A nanobody against an archaeal Roadblock/LAMTOR2 domain

How do you grip the edge of a β-strand? Its backbone offers hydrogen bonds to any chain that lines up correctly, while its side chains mix greasy, polar and charged groups that each need suitable company. That is the problem posed by our target, an archaeal Roadblock/LAMTOR2 domain-containing protein. Nothing here is measured: structures and binding effects alike are computational predictions.

The target sequence is: MEQRVLDGLLATEGVLQVALLDRDGLVTCTAPRHDDTVERLGQAVGPLDASKQSRITLHGEHGCVMAQSLKGGRVLILKCETGVNLGRIRGDFDQAIAAFDAAVL

The starting nanobody is: EVQLQASGGGLVQAGGSLRLSCAASGSGFRITYMAWYRQSPGKERELVAKSEGGSTEYADSVKGRFTISNDAAKNTVDLQMNSLKPEDTAVYYCNAFFKILGSPINEYELVWGQGTQVTVSS

Modelled complex:
């Protein structure tokens, strides 16, 4: 289920990488699979406030990174190209978050 | 949308001073962090100074010579650079961490300004 959600996000036009981190900051799932840049995504977003739902968007010369804390302390991270439709990407990101949060009891 | 504009670079003789300014434009945000970085030819971009929550931090190479200051009313952060050395020659970049107001969650954006060239001649 987790991999299917990340694969769906990766399919959105302009999305380059997606990762799911556990509450200890360890990568548990990526799309594409076998992604050697995932730790740099985690470093780029810095620590999120795990006590509240938080989203950070980083705007750089080579793209955008979006990260949000999930219920249960996990973090969803997405990297996308420059010049893309961020509104659509945010919408798909929100749907993925809702899918993960709905699975937490 | 939030944008940053860096200004104040130029050519100065060693021992001189410059004041860089980084101004945030837009609305619906509160700045929680601003910083200056620099990139010298052939080197990686390095942190020069940052201001976060009333605290300041400086690279060892600029302590005592550079001062970061901010004006929350103007949404600016300045870098006063004194006793400049040829080694301070670089492109200087500012960035800022913005809290988005009115969001149903804690939402932040990190934005970079365009660089401003500082050249220190001996």
């Amino acid at each position: 289920m987790e991999q299917r959600v990340l694969d769906g996000l990766l399919a959105t036009e302009g999305v380059l990488q997606v990762a799911l981190l556990d509450r200890d900051g360890l990568v548990t799932c990526t799309a594409p699979r076998h992604d050697d840049t995932v730790e740099r995504l985690g470093q780029a977003v810095g620590p999120l406030d795990a006590s509240k739902q938080s989203r950070i968007t980083l705007h750089g010369e080579h793209g955008c990174v979006m990260a949000q804390s999930l219920k249960g302390g996990r973090v969803l991270i997405l990297k996308c190209e420059t010049g893309v439709n961020l509104g659509r990407i945010r919408g798909d990101f929100d749907q993925a978050i809702a899918a993960f949060d709905a699975a937490v009891l | 949308e939030v944008q940053l504009q860096a200004s104040g670079g130029g050519l100065v003789q060693a021992g001189g001073s410059l004041r860089l300014s980084c101004a945030a434009s837009g609305s619906g945000f509160r700045i929680t962090y601003m910083a200056w970085y620099r990139q010298s030819p052939g080197k990686e971009r390095e942190l020069v100074a940052k201001s976060e929550g009333g605290s300041t931090e400086y690279a060892d190479s600029v302590k005592g010579r550079f001062t970061i200051s901010n004006d929350a009313a103007k949404n600016t952060v300045d870098l006063q650079m004194n006793s400049l050395k040829p080694e301070d020659t670089a492109v200087y970049y500012c960035n800022a961490f913005f809290k988005i107001l009115g969001s149903p969650i804690n939402e932040y954006e990190l934005v970079w300004g365009q660089g401003t060239q500082v050249t220190v001649s001996s």

Numbering runs sequentially along each chain, without an antibody scheme. The binder's CDR3 loop lies along the target strand from Ser54 to Gly60, pairing backbones through binder Asn106, Tyr108 and Leu110. Each candidate carries replacements in the incumbent, the best design so far, and is compared with it.

1. P104G/N106P is predicted to be damaging. Binder Pro104 has no steady contact, but Asn106 rests against target Lys52 and Ser54 and pairs with the backbone of Gln53 and Arg55. The candidate has no reliable pose. Proline lacks a backbone NH and glycine loosens a loop, so either could be responsible.

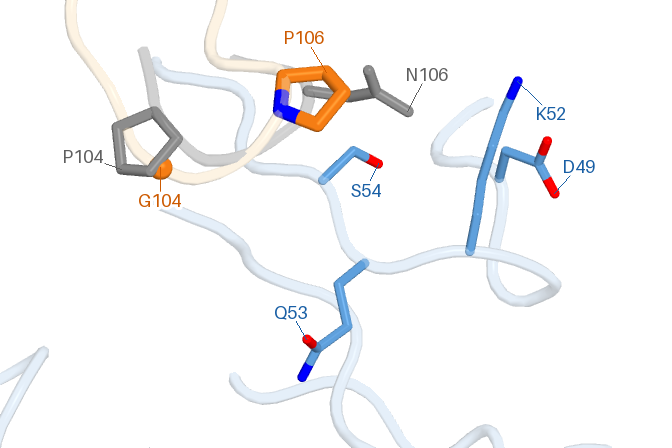
P104G/N106P near target Asp49, Lys52, Gln53 and Ser54, with old side chains gray, new ones orange and target residues blue. These views use one predicted model apiece and draw its polar contacts as dashes; the discussion ignores those that don't recur across predictions.

2. Y108F/E109R is predicted to be damaging. Binder Tyr108 pairs with target Arg55 and Thr57 and leans on Ile56, while Glu109 hydrogen-bonds to target His59 and forms a salt bridge with Arg90, on a helix. Putting arginine opposite arginine is the obvious suspect, but we have no dependable pose and cannot clear the loss of the tyrosine hydroxyl.

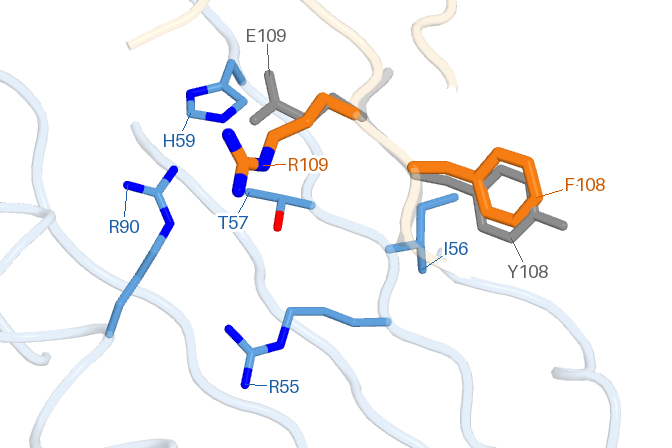
Y108F/E109R beside target Arg55, Ile56, Thr57, His59 and Arg90.

3. For N106H/E107W, the predicted effect is damaging. Binder Glu107 lies against target Arg55, a sensible place for an acid. Tryptophan removes that charge just as histidine puts a ring at neighbouring position 106. Both might disturb the fit, though the binding mode is too uncertain to tell.

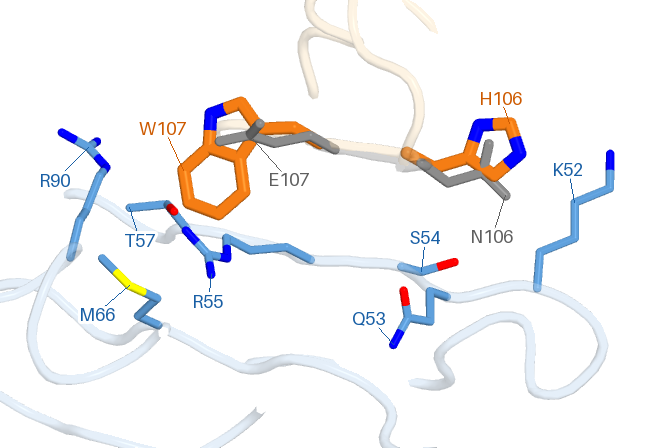
N106H/E107W laid onto the incumbent's pose, near target Lys52 to Arg55, Thr57 and Arg90.

4. I105S/N106H is predicted to be severely damaging. Binder Ile105 sits against target Gln53, in the loop leading into the strand, and serine offers much less surface for that job. Again no trustworthy pose emerges, and with histidine also at 106, we cannot assign the blame.

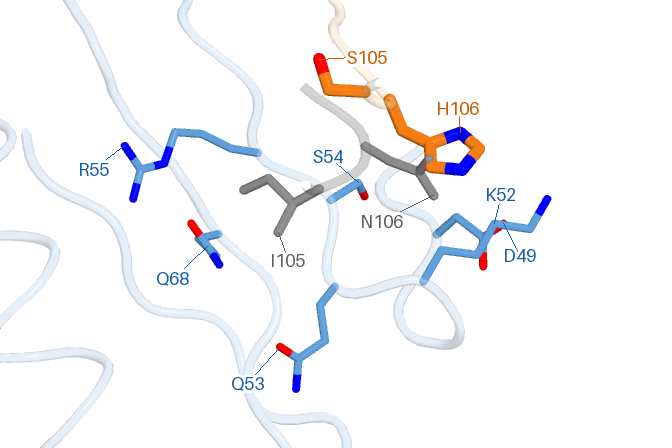
I105S/N106H near target Asp49, Lys52 to Arg55, and Gln68.

5. I100V is predicted to be strongly advantageous. This CDR3 residue makes no lasting contact with the target as either isoleucine or valine, so the contacts do not explain the gain. Removing one carbon may help the loop settle into its bound shape, but that is conjecture. The candidate becomes the incumbent, and Val100 carries forward.

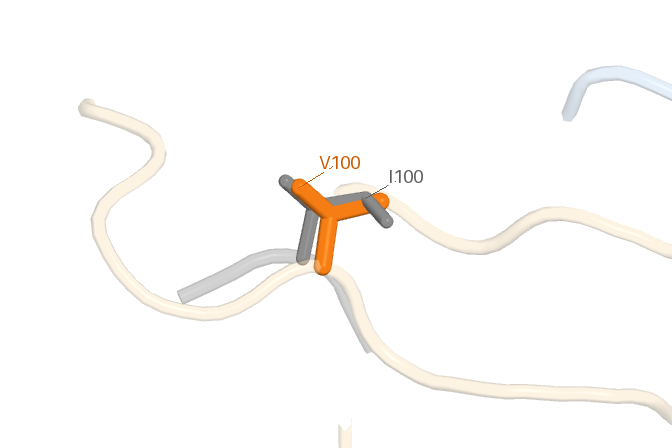
I100V, with no target residue close enough to be drawn.

6. I105N is predicted to be severely damaging. Where binder isoleucine lies snugly against target Gln53, asparagine only grazes Gln53, Arg55 and Gln68. This replacement comes alone, so position 105 itself matters. The likely lesson is that polar neighbours need not call for a polar partner: their carbon segments also provide packing surface.

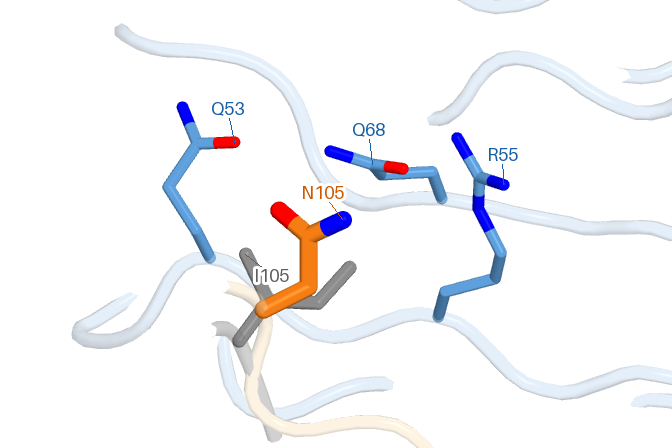
I105N among target Gln53, Arg55 and Gln68.

7. With N106I/E107D, the prediction is severely damaging. Isoleucine removes the binder amide beside target Lys52 and Ser54, and aspartate keeps the charge beside Arg55 but shortens its reach. The complex cannot be placed with confidence, so neither explanation can be checked.

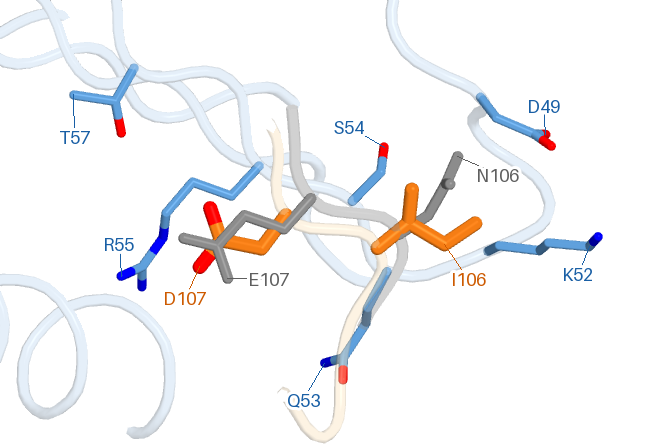
N106I/E107D near target Asp49, Lys52 to Arg55, and Thr57.

8. Y108T/L110R is predicted to be severely damaging. Both binder positions keep their backbone pairing. Arg110 retains leucine's contact with target Leu58, adds one with Ile56, and hydrogen-bonds to the backbone of target Val45. Why do extra contacts not help? Perhaps a charge is costly on this greasy patch, or perhaps the ring at 108 is missed.

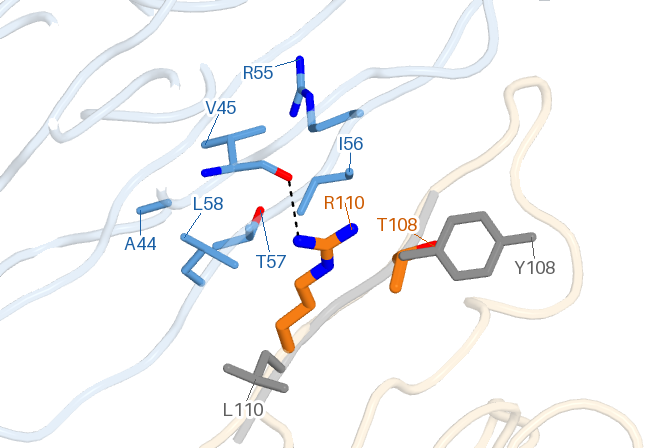
Y108T/L110R beside target Ala44, Val45 and Arg55 to Leu58.

9. F97S/Y108H is predicted to be severely damaging. In this incumbent, CDR3 residue Phe97 only brushes target Ile56, and serine loses even that. His108 preserves the pairing with target Arg55 and Thr57, and binder Trp112 gains a backbone bond to His59. Such modest changes leave the loss unexplained, although the original aromatic rings may support the loop itself.

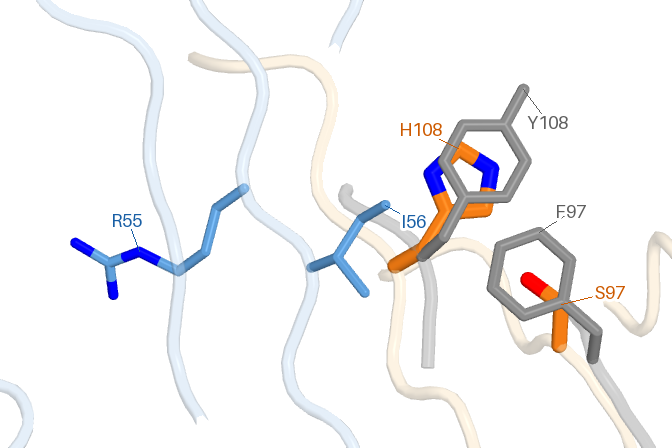
F97S/Y108H near target Arg55 and Ile56.

10. T32I/L110N is predicted to be advantageous. Position 32, in CDR1, has no steady target contact before or after. Binder Asn110 keeps the backbone bond to target Thr57 and the contact with Leu58, and now lies against His59, with a hydrogen bond to its backbone replacing leucine's main-chain pairing there. Binder Phe97 settles on Leu58, Tyr108 returns to Ile56, and framework Gln39 bonds to target Glu61, while binder Val111 leaves His59. The amide may enable this rearrangement, but the replacements share the credit, and both enter the new incumbent.

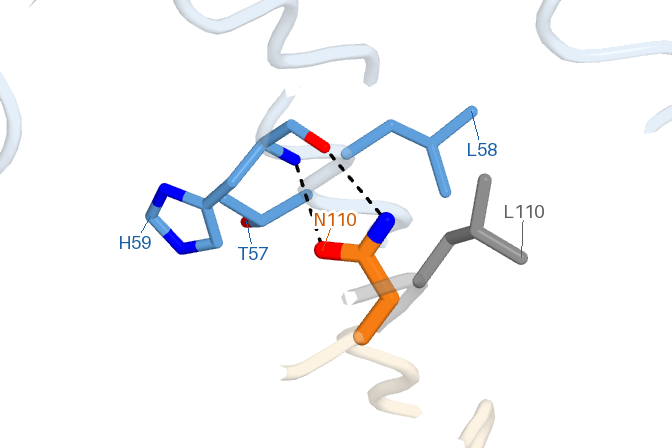
L110N beside target Thr57, Leu58 and His59.

11. I105Y/E109Y is predicted to be severely damaging. Binder Tyr109 still touches target His59 but lacks glutamate's hydrogen bond and its salt bridge to Arg90. Tyr105 lies on Arg90 instead of Gln53, and backbone bonds to target Gln53 and Arg55 disappear, suggesting that this end of the loop peels away. Binder Asn110 gains main-chain pairing with His59, and target Glu61 swaps binder Gln39 for a salt bridge with binder Arg45, evidently without compensating.

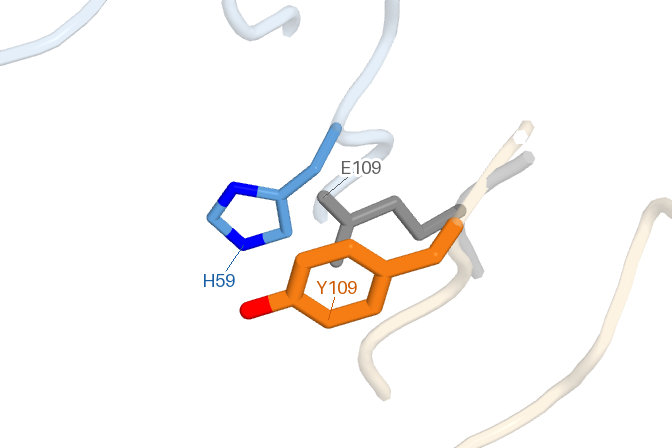
E109Y beside target His59, with the old binder laid onto the new pose.

12. For N106L/Y108D, the predicted effect is severely damaging. Binder Leu106 reproduces asparagine's contacts, and Asp108 keeps its backbone bonds, but the packing on target Ile56 is gone. A small acid is plausibly a poor substitute for a ring beside a hydrocarbon side chain, though leucine may contribute to the loss.

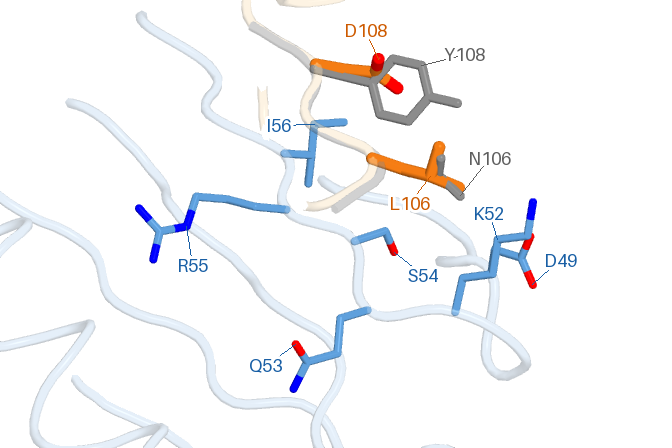
N106L/Y108D near target Asp49 and Lys52 to Ile56.

13. I105V/Y108D is predicted to be damaging. Binder Val105 still meets target Gln53, and Asn106 gains a hydrogen bond to Ser54, but Asp108 again leaves Ile56 uncovered. This repeat strengthens the case against aspartate without isolating it. The milder outcome than candidate 12 might reflect keeping Asn106.

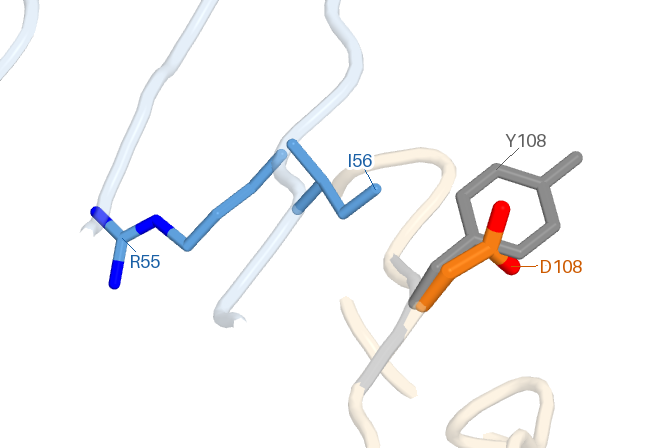
Y108D beside target Arg55 and Ile56.

14. N110S is predicted to be severely damaging. Binder Ser110 pairs with the backbone of target Thr57 and His59 and touches Leu58, but no longer rests against His59. Binder Phe97 loses Leu58, Trp112 stops packing on His59 as Val111 returns there, and target Glu61 again trades binder Gln39 for Arg45. This lone replacement shows that being small and polar is not enough; asparagine's amide seems to organize the neighbourhood.

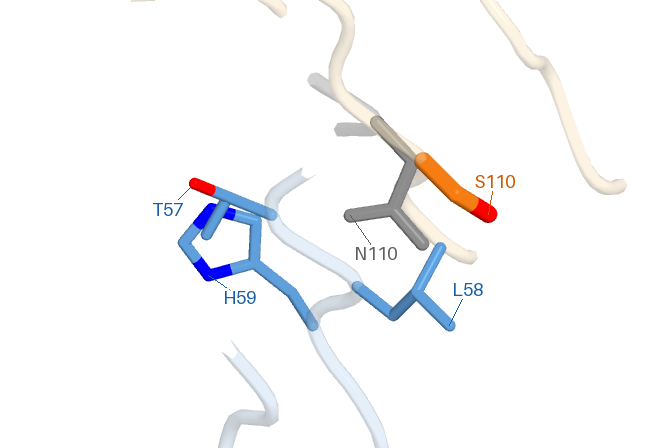
N110S beside target Thr57, Leu58 and His59.

15. I105Q/N106W is predicted to be severely damaging. The binder loses its branched hydrocarbon against target Gln53 and gains a bulky indole where asparagine meets Lys52 and Ser54. No credible pose results. Poorer packing at 105 would echo candidate 6, but crowding at 106 is also possible.

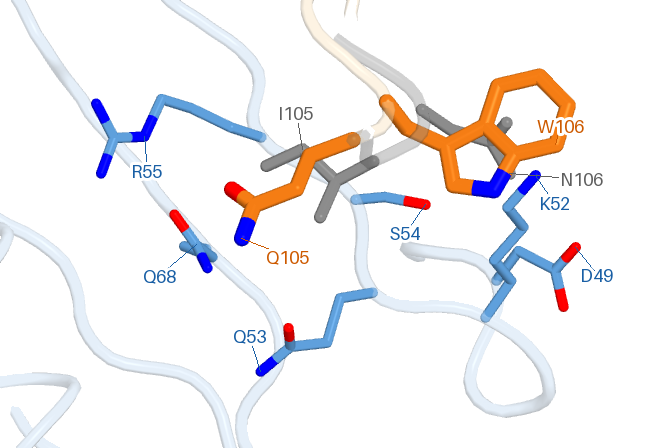
I105Q/N106W laid onto the incumbent's pose, near target Asp49, Lys52 to Arg55, and Gln68.

16. With F97Y/I105L, the prediction is damaging. Binder Leu105 keeps the contact with target Gln53 and adds Arg55, while Tyr97 only skims Ile56 and Leu58, giving up phenylalanine's closer fit on Leu58. The hydroxyl may be unwelcome on this nonpolar surface, or leucine's different branching may suit the loop less well.

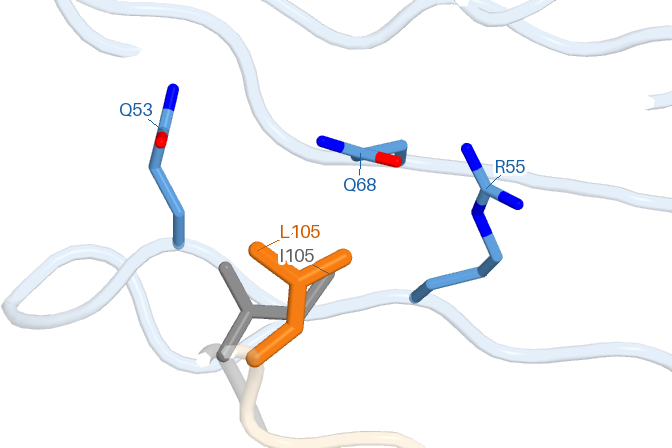
I105L among target Gln53, Arg55 and Gln68.

17. N106K/N110L is predicted to be severely damaging. Binder Lys106 keeps asparagine's contacts but puts a positive charge near target Lys52. Restoring Leu110 brings the same rearrangement as serine: binder Phe97 leaves Leu58, Trp112 stops packing on His59, and Gln39 yields target Glu61 to Arg45. Because Ile32 is still present, this supports a role for Asn110, though lysine may add its own penalty.

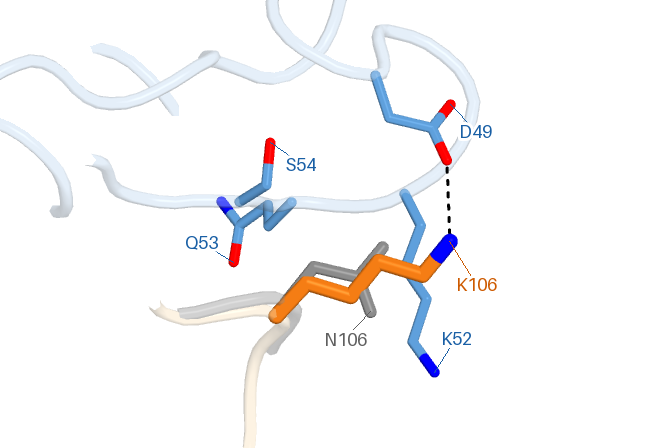
N106K near target Asp49, Lys52, Gln53 and Ser54.

The best design overall is candidate 10, which carries T32I/I100V/L110N. It has a confidently modelled interface and is predicted to be strongly advantageous relative to the start.

Its sequence is: EVQLQASGGGLVQAGGSLRLSCAASGSGFRIIYMAWYRQSPGKERELVAKSEGGSTEYADSVKGRFTISNDAAKNTVDLQMNSLKPEDTAVYYCNAFFKVLGSPINEYENVWGQGTQVTVSS

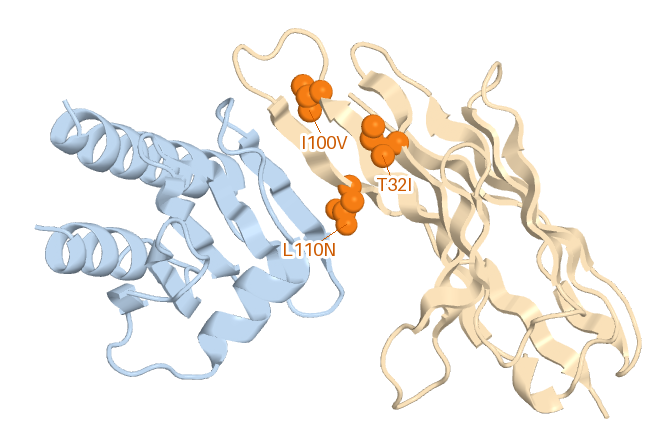
The final complex, with the target pale blue, the binder pale orange and side chains that differ from the start as orange spheres.

So what does this target want? The predictions favor a CDR3 that pairs with the target backbone from Gln53 to His59 through binder positions 106, 108 and 110. That pairing survives in several damaging candidates, so side chains matter too. The clearest preferences, from single replacements, are isoleucine over asparagine at 105, against target Gln53; asparagine over serine at 110, beside Leu58 and His59; and valine over isoleucine at 100, away from the contact surface.

Paired replacements suggest, less firmly, keeping binder Phe97 and Tyr108 over the target's greasy Leu58 and Ile56, compact Asn106 by Lys52 and Ser54, and the acids Glu107 and Glu109 facing Arg55 and Arg90. The framework completes the modelled interface, with binder Trp112 on target His59, Gln39 and the Arg45 backbone bonded to Glu61, and Glu44 bonded to His62, albeit close to the like charge of Glu61.

The predictions argue against proline or bulky residues at 106, positive charge facing the target's lysine and arginines, and small polar groups in place of the aromatic rings. They also caution against choosing a design for one attractive bond, since the salt bridge to target Glu61 is gained only by candidates predicted to be severely damaging.